User: The target is an RNA-binding S4 domain-containing protein from Sphingorhabdus sp.

Target sequence: MRIDKLLFFLRFAKSRTLAQVWAESGHIRVNSRRVEKASLSIAIGDVITLPKGDAVVTFKLMSMPVRRGPACEAGLCYQLMD

Starting minibinder: SLVRRFNRYLFEEAKALGVKSKRDIKFAAAEFRLAVREKGGKDSKAFQREAQALIDDFGKFDKKLGKAFERAYLKAVNQ

A model of the two together, with the target as the first chain:
């Protein structure tokens, strides 16, 4: 799944456009490396680091979300690494 | 702890070198914490390699931040 769609489905970004801006502006890291493309394909087990408010959050993708559902559903798909 | 010492030194070195983005400093702190968690502590060869890779990666983006990371890393592992 594309990183921009993933971040939208997991509710880390309020819109797909915001996720695209984050990725293209170098504000997203995957497996400890900077992302340059909003189209980067993410696999289960990948570790993502991104901005959240004034902080930075790191999570591991455990399963693929099938839609932008409620927060409880999204939370089942990832494990925080903090 | 190693992570706590690194974070302290990182913010000090970044300020001294004039790194402007507090968010970029927080990204560096987050990546070091992850490296310790996933690769082991200061005596692990895997960790040492990852720390150097992070120095290089952040330095490509922001030369001052890469330098701050390196200085903080060396200070933290020598405590």
């Amino acid at each position: 799944m594309r990183i921009d769609k993933l971040l939208f489905f997991l509710r880390f970004a309020k819109s797909r456009t915001l996720a695209q801006v984050w990725a293209e502006s170098g504000h997203i890291r995957v497996n400890s490396r900077r992302v340059e493309k909003a189209s980067l394909s993410i696999a289960i087990g990948d570790v993502i680091t991104l901005p959240k408010g004034d902080a930075v959050v790191t999570f591991k993708l455990m399963s693929m979300p099938v839609r932008r559902g409620p927060a409880c559903e999204a939370g089942l798909c990832y494990q925080l690494m903090d | 702890s190693l992570v706590r010492r690194f974070n302290r030194y990182l913010f000090e070195e970044a300020k001294a070198l004039g790194v402007k983005s507090k968010r970029d400093i927080k990204f560096a702190a987050a990546e070091f914490r992850l490296a310790v968690r996933e690769k082991g502590g200061k005596d692990s060869k895997a960790f040492q390699r990852e720390a150097q890779a992070l120095i290089d990666d952040f330095g490509k983006f922001d030369k001052k931040l890469g330098k701050a990371f390196e200085r903080a890393y060396l200070k933290a592992v020598n405590q």

Every structure and every change in binding discussed here is a prediction rather than a measurement.

How does the replacement F27Y fare in the binder?

Reply: Phe27, in the binder's second helix, rests against the target's His27, Arg29, Thr49, Leu50, Pro51 and Val56. The candidate scores below the starting design, which remains the parent sequence. Tyrosine hydrogen-bonds to the backbone of target His27 but loses Leu50 and Pro51, so accommodating the hydroxyl probably costs more in nonpolar contact than the bond returns.

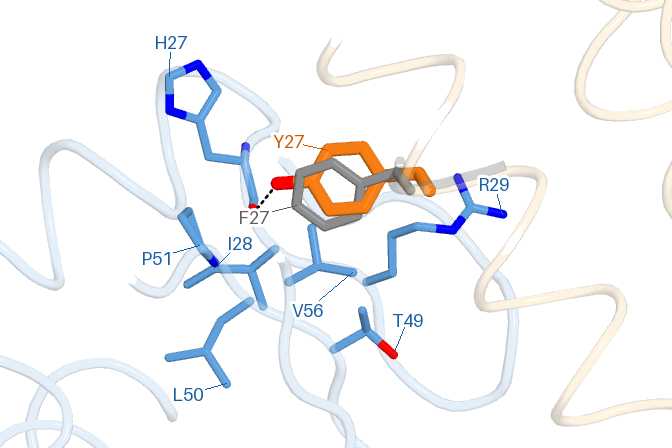
F27Y, with the old side chain in gray, the new one in orange, and target residues including His27, Leu50 and Pro51 in blue. In every panel, a dashed line is a polar contact in that particular model; a bond that most other predictions lack is treated as absent in the text.

User: What about K26I?

Reply: Lys26, also in helix 2, hydrogen-bonds to the backbone of target Asp54. The replacement is predicted to diminish binding. Isoleucine touches target Val56 instead, which apparently does not make up for the lost polar link.

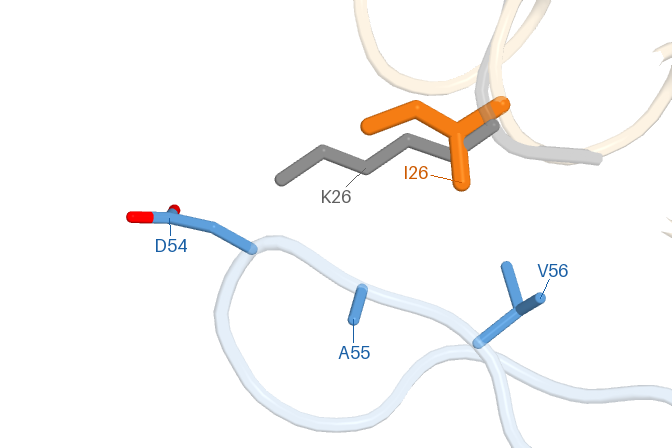
K26I beside target Asp54, Ala55 and Val56.

User: And E31I?

Reply: Glu31 in helix 2 lies against target Arg29 and Ser32, forming a salt bridge with the arginine and a hydrogen bond with the serine. Isoleucine is predicted to be severely damaging. No reliable bound arrangement emerges, plausibly because a branched hydrocarbon can satisfy neither polar partner.

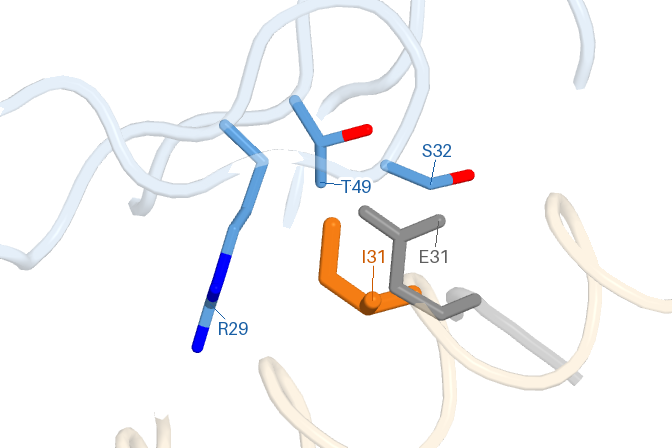
E31I with target Arg29, Ser32 and Thr49.

User: What does F58N do?

Reply: Phe58, in the binder's third helix, leans on target Arg29. This candidate scores far below the parent sequence, and its placement on the target is uncertain. An aromatic ring can offer arginine a broad, flat surface, which the small, polar asparagine probably cannot supply.

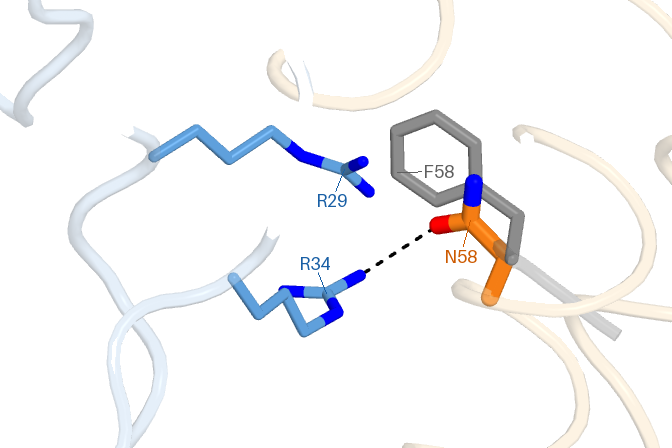
F58N near target Arg29 and Arg34.

User: How does E31S compare with the parent sequence?

Reply: It removes the same glutamate that bonds to target Arg29 and Ser32. The modelled interface deteriorates. Serine only grazes those residues, although binder Lys26 gains contact with target Ala55. Serine is polar, but seems too short to take over and lacks the charge for a salt bridge.

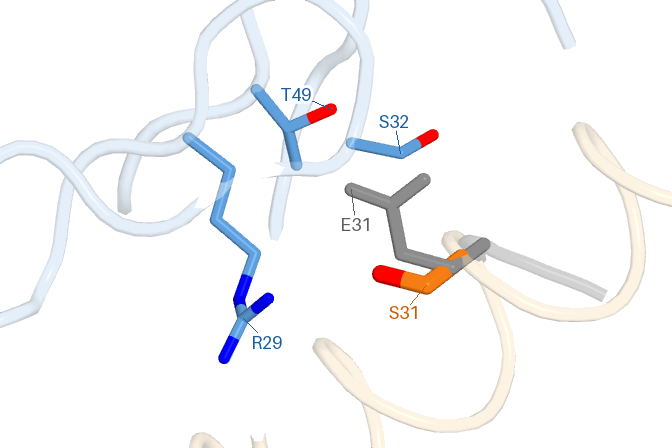
E31S alongside target Arg29, Ser32 and Thr49.

User: What happens with L34M?

Reply: Leu34 in helix 2 has only glancing contact with target Ser32, Val47 and Met81. Methionine is computed to be highly unfavorable, and no dependable model of the complex results. Leucine's faint contacts do not explain so large an effect.

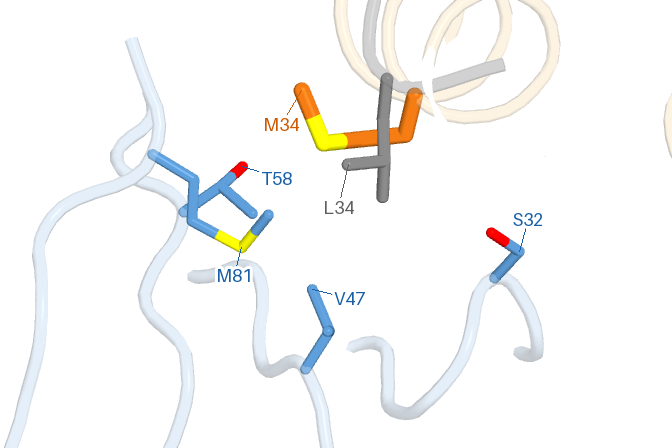
L34M with target Ser32, Val47, Thr58 and Met81.

User: And F27M?

Reply: This replaces the helix 2 ring that sits among target His27, Arg29, Thr49, Leu50, Pro51 and Val56. It is predicted to boost binding, and F27M is carried forward in the parent sequence. Methionine gives up His27 but keeps the rest, while binder Ala30 now meets target Val56. A flexible nonpolar chain may fit this patch better than a rigid ring, letting the helix settle against it.

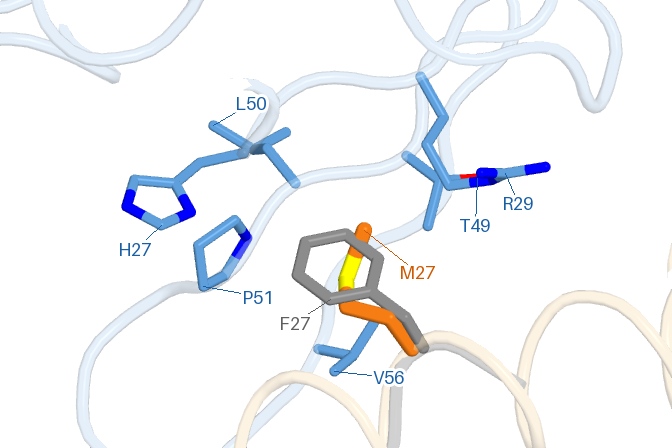
F27M among target His27, Arg29, Thr49, Leu50, Pro51 and Val56.

User: What is the prediction for F61Y?

Reply: Phe61 in helix 3 lies against target Arg34. Tyrosine is predicted to be tolerated, with essentially no change, and is not adopted. It keeps that contact and adds a hydrogen bond to target Glu36. The ring may be what matters, since a surface hydrogen bond often just replaces one with water.

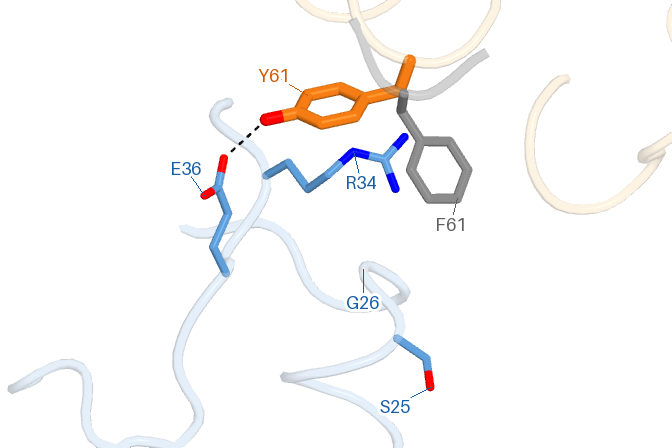
F61Y near target Gly26, Arg34 and Glu36.

User: And F61L, at the same position?

Reply: The parent sequence still has phenylalanine there, against target Arg34. Leucine is predicted to diminish binding sharply, and the binder cannot be placed with confidence. Taken with the tyrosine result, this suggests that the site calls for an aromatic face and that hydrophobicity alone is insufficient.

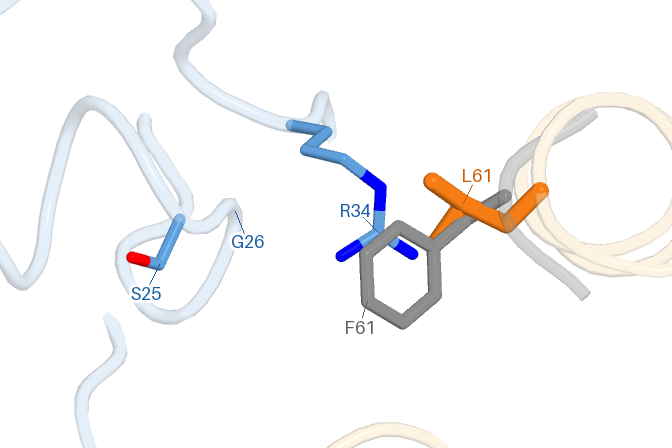
F61L overlaid on the pose of the parent sequence, with target Ser25, Gly26 and Arg34.

User: How does R23I turn out?

Reply: Arg23 in helix 2 touches target Pro51. Isoleucine is predicted to be strongly advantageous, so R23I joins F27M in the parent sequence. Ile23 keeps Pro51 and adds target Ala55. Elsewhere, binder Asp24 gains a hydrogen bond to target His27, binder Asp57 gains one to the backbone of target Arg34, and binder Phe61 reaches target Gly26. A compact hydrophobic side chain likely suits proline and alanine better than a long charged one, and may help both helices sit more snugly.

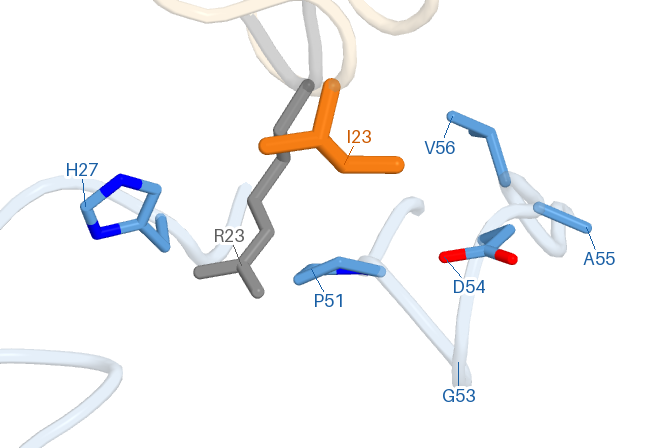
R23I with target His27, Pro51, Ala55 and Val56.

User: What about E31D?

Reply: Glu31 supplies the salt bridge to target Arg29 and the hydrogen bond to target Ser32. Aspartate is computed to be unfavorable. It touches both residues and keeps the salt bridge, but the hydrogen bond goes, and binder Asp24 and Phe61 lose their contacts with target His27. The position appears to need glutamate's reach as well as its charge.

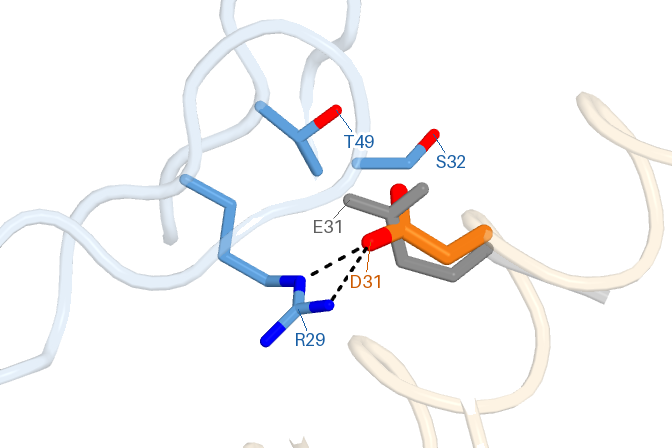
E31D beside target Arg29, Ser32 and Thr49.

User: And R37K?

Reply: In the current parent sequence, Arg37 in helix 2 only brushes target Met81 and Asp82. The candidate scores about level and is not kept. Lysine is similarly distant from them, and binder Phe61 loses contact with target His27. Exchanging positive residues at the edge of the interface probably matters little.

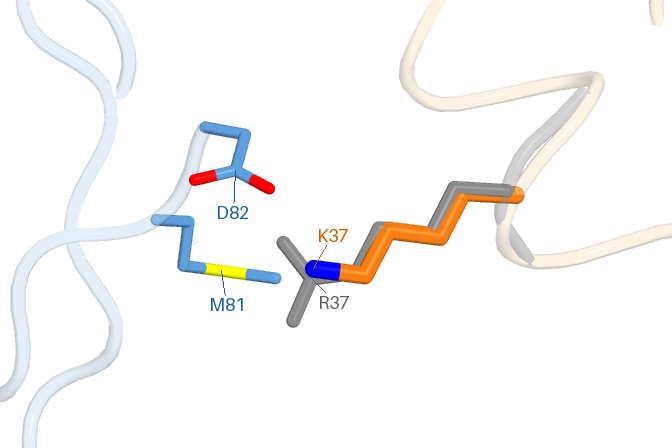
R37K near target Met81 and Asp82.

User: How does F58M fare?

Reply: Phe58 is the helix 3 ring resting on target Arg29. With methionine, the modelled interface deteriorates. The new side chain scarcely reaches target Arg29 and Arg34, and binder Ile23 loses target Ala55. As with asparagine, the likely cost is the missing flat surface against the arginine.

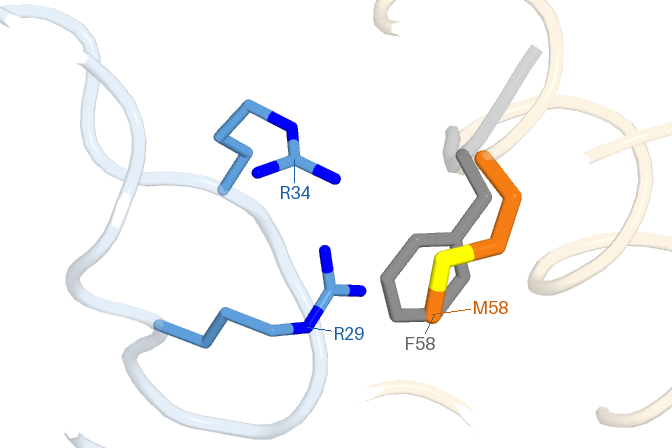
F58M with target Arg29 and Arg34.

User: What does D57Q do?

Reply: Asp57 in helix 3 forms a salt bridge with the target's Arg29, touches its Arg33 and hydrogen-bonds to the backbone of its Arg34. Glutamine is predicted to be very damaging. It still touches Arg33 and makes hydrogen bonds to Arg29 and the target's Ser32 backbone, but loses the salt bridge and the Arg34 bond. Binder Leu34 gains target Val47, while binder Asp24 and Phe61 lose target His27 and Gly26, respectively. Neutral hydrogen bonds seem a poor substitute for a negative charge among these arginines.

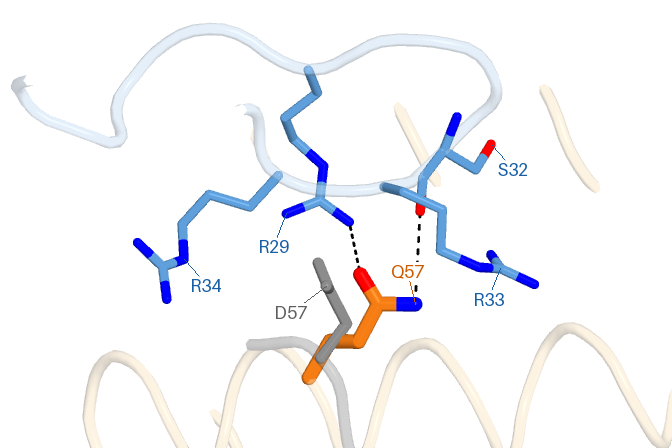
D57Q among target Arg29, Ser32, Arg33 and Arg34.

User: And D57W?

Reply: This replaces the same aspartate between target Arg29, Arg33 and Arg34. The candidate scores far below the parent sequence and yields no trustworthy binding geometry. Tryptophan removes the charge and is probably too bulky for the space.

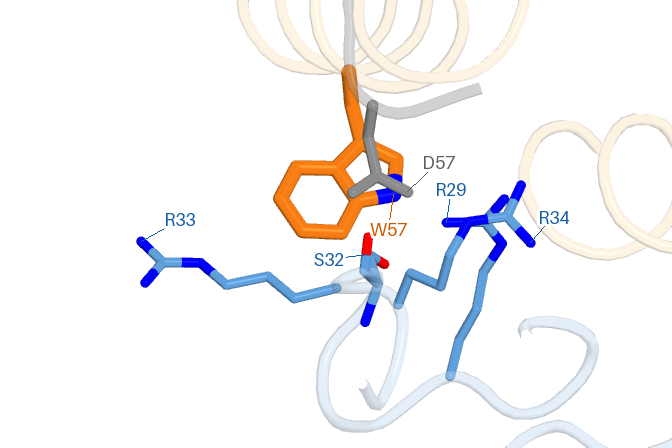
D57W with target Arg29, Ser32, Arg33 and Arg34.

User: What about D57S?

Reply: Again the outgoing residue is the aspartate paired with target Arg29. Serine is predicted to diminish binding, though less than glutamine or tryptophan. It hydrogen-bonds to Arg29, but binder Met27 loses target Arg29 and Pro51, and binder Glu31 trades its Arg29 salt bridge for a hydrogen bond to target Thr49. A small residue may be easier to accommodate, yet aspartate appears to help organize the surrounding contacts.

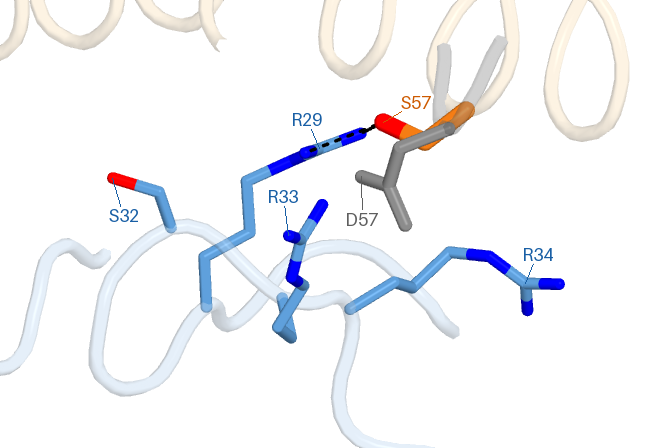
D57S beside target Arg29, Ser32, Arg33 and Arg34.

User: How does K26L turn out?

Reply: Lys26 still links helix 2 to the backbone of target Asp54. Leucine is computed to be strongly unfavorable. It makes only marginal contact with target Asp54 and Val56. Like isoleucine, it has no side-chain hydrogen-bond donor, which likely accounts for part of the loss.

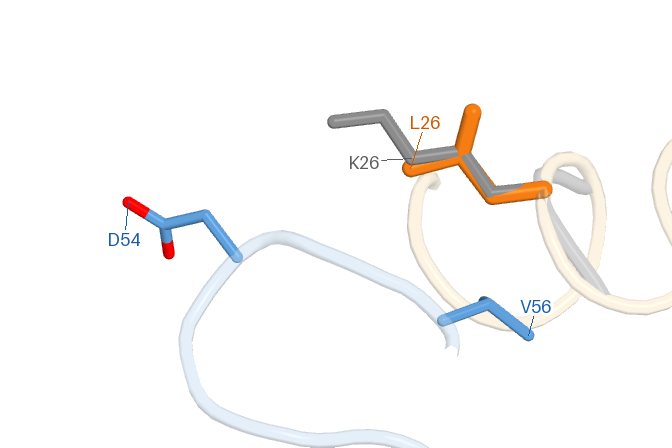
K26L near target Asp54 and Val56.

User: What happens with A53W?

Reply: Ala53 in helix 3 is just within reach of target Arg33. The replacement is predicted to be damaging. Tryptophan settles against that arginine, binder Ile23 and Leu34 pick up target Val56 and Val47, respectively, and binder Asp57 adds a salt bridge to target Arg34. However, binder Asp24, Met27 and Ala30 lose their respective contacts with target His27, Pro51 and Val56. The large ring may shift the binder at the expense of more valuable interactions on helix 2.

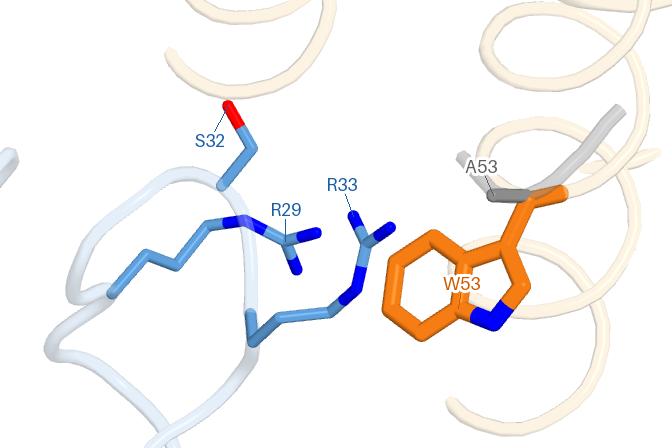
A53W with target Arg29, Ser32 and Arg33.

User: And K60D?

Reply: Lys60 in helix 3 only skims target Arg34. The charge reversal is predicted to be tolerated, with no clear gain, and the parent sequence stays as it is. Aspartate also hardly meets Arg34, so it is probably too far away for the opposite charge to help.

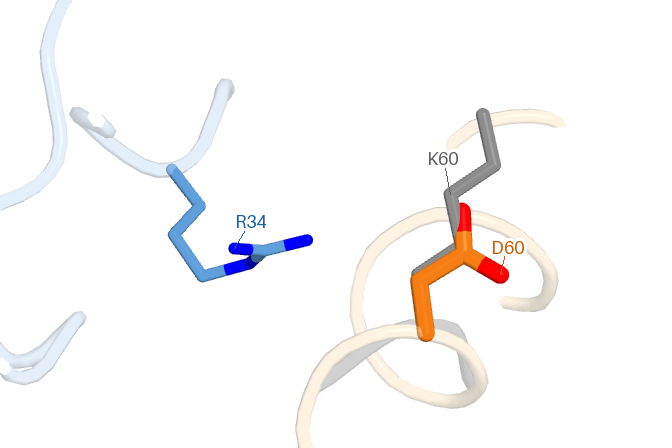
K60D near target Arg34.

User: Which design is best overall?

Reply: The one carrying R23I/F27M, which scores far above the starting design and has a confidently predicted interface.

Final sequence: SLVRRFNRYLFEEAKALGVKSKIDIKMAAAEFRLAVREKGGKDSKAFQREAQALIDDFGKFDKKLGKAFERAYLKAVNQ

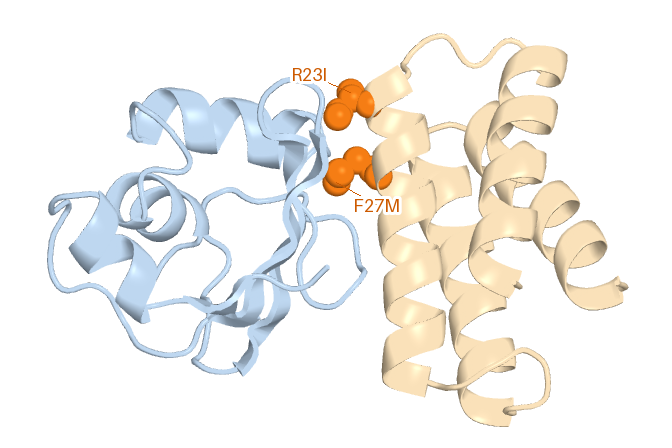
The whole final complex, with the target in pale blue, the binder in pale orange and the R23I/F27M side chains as orange spheres.

User: What does this target want from a binder?

Reply: The predictions favor nonpolar side chains on helix 2 facing the target's Pro51, Ala55 and Val56: a compact isoleucine at position 23 and a flexible methionine, in preference to an aromatic ring, at 27. Beside them, they favor keeping Lys26 for its hydrogen bond to the target's Asp54 backbone.

Around the target's arginines, they favor acids and aromatic rings. Binder Glu31 and Asp57 both pair with target Arg29, and glutamate's length also lets it bond to target Ser32. Binder Phe58 supplies a ring against Arg29, while phenylalanine or tyrosine at 61 does the same for target Arg34. Binder Asp24, Ala30, Arg33 and Glu50 also contact the target, but no replacement tests their importance.

The modelled results argue against aliphatic residues at 26, shorter or uncharged ones at 31, neutral ones at 57, removing the ring at 58 or 61, methionine at 34 and tryptophan at 53. Positions 37 and 60 look more permissive, on limited evidence. Throughout, a new contact tends to bring no predicted benefit when it displaces those on the nonpolar patch or around target Arg29.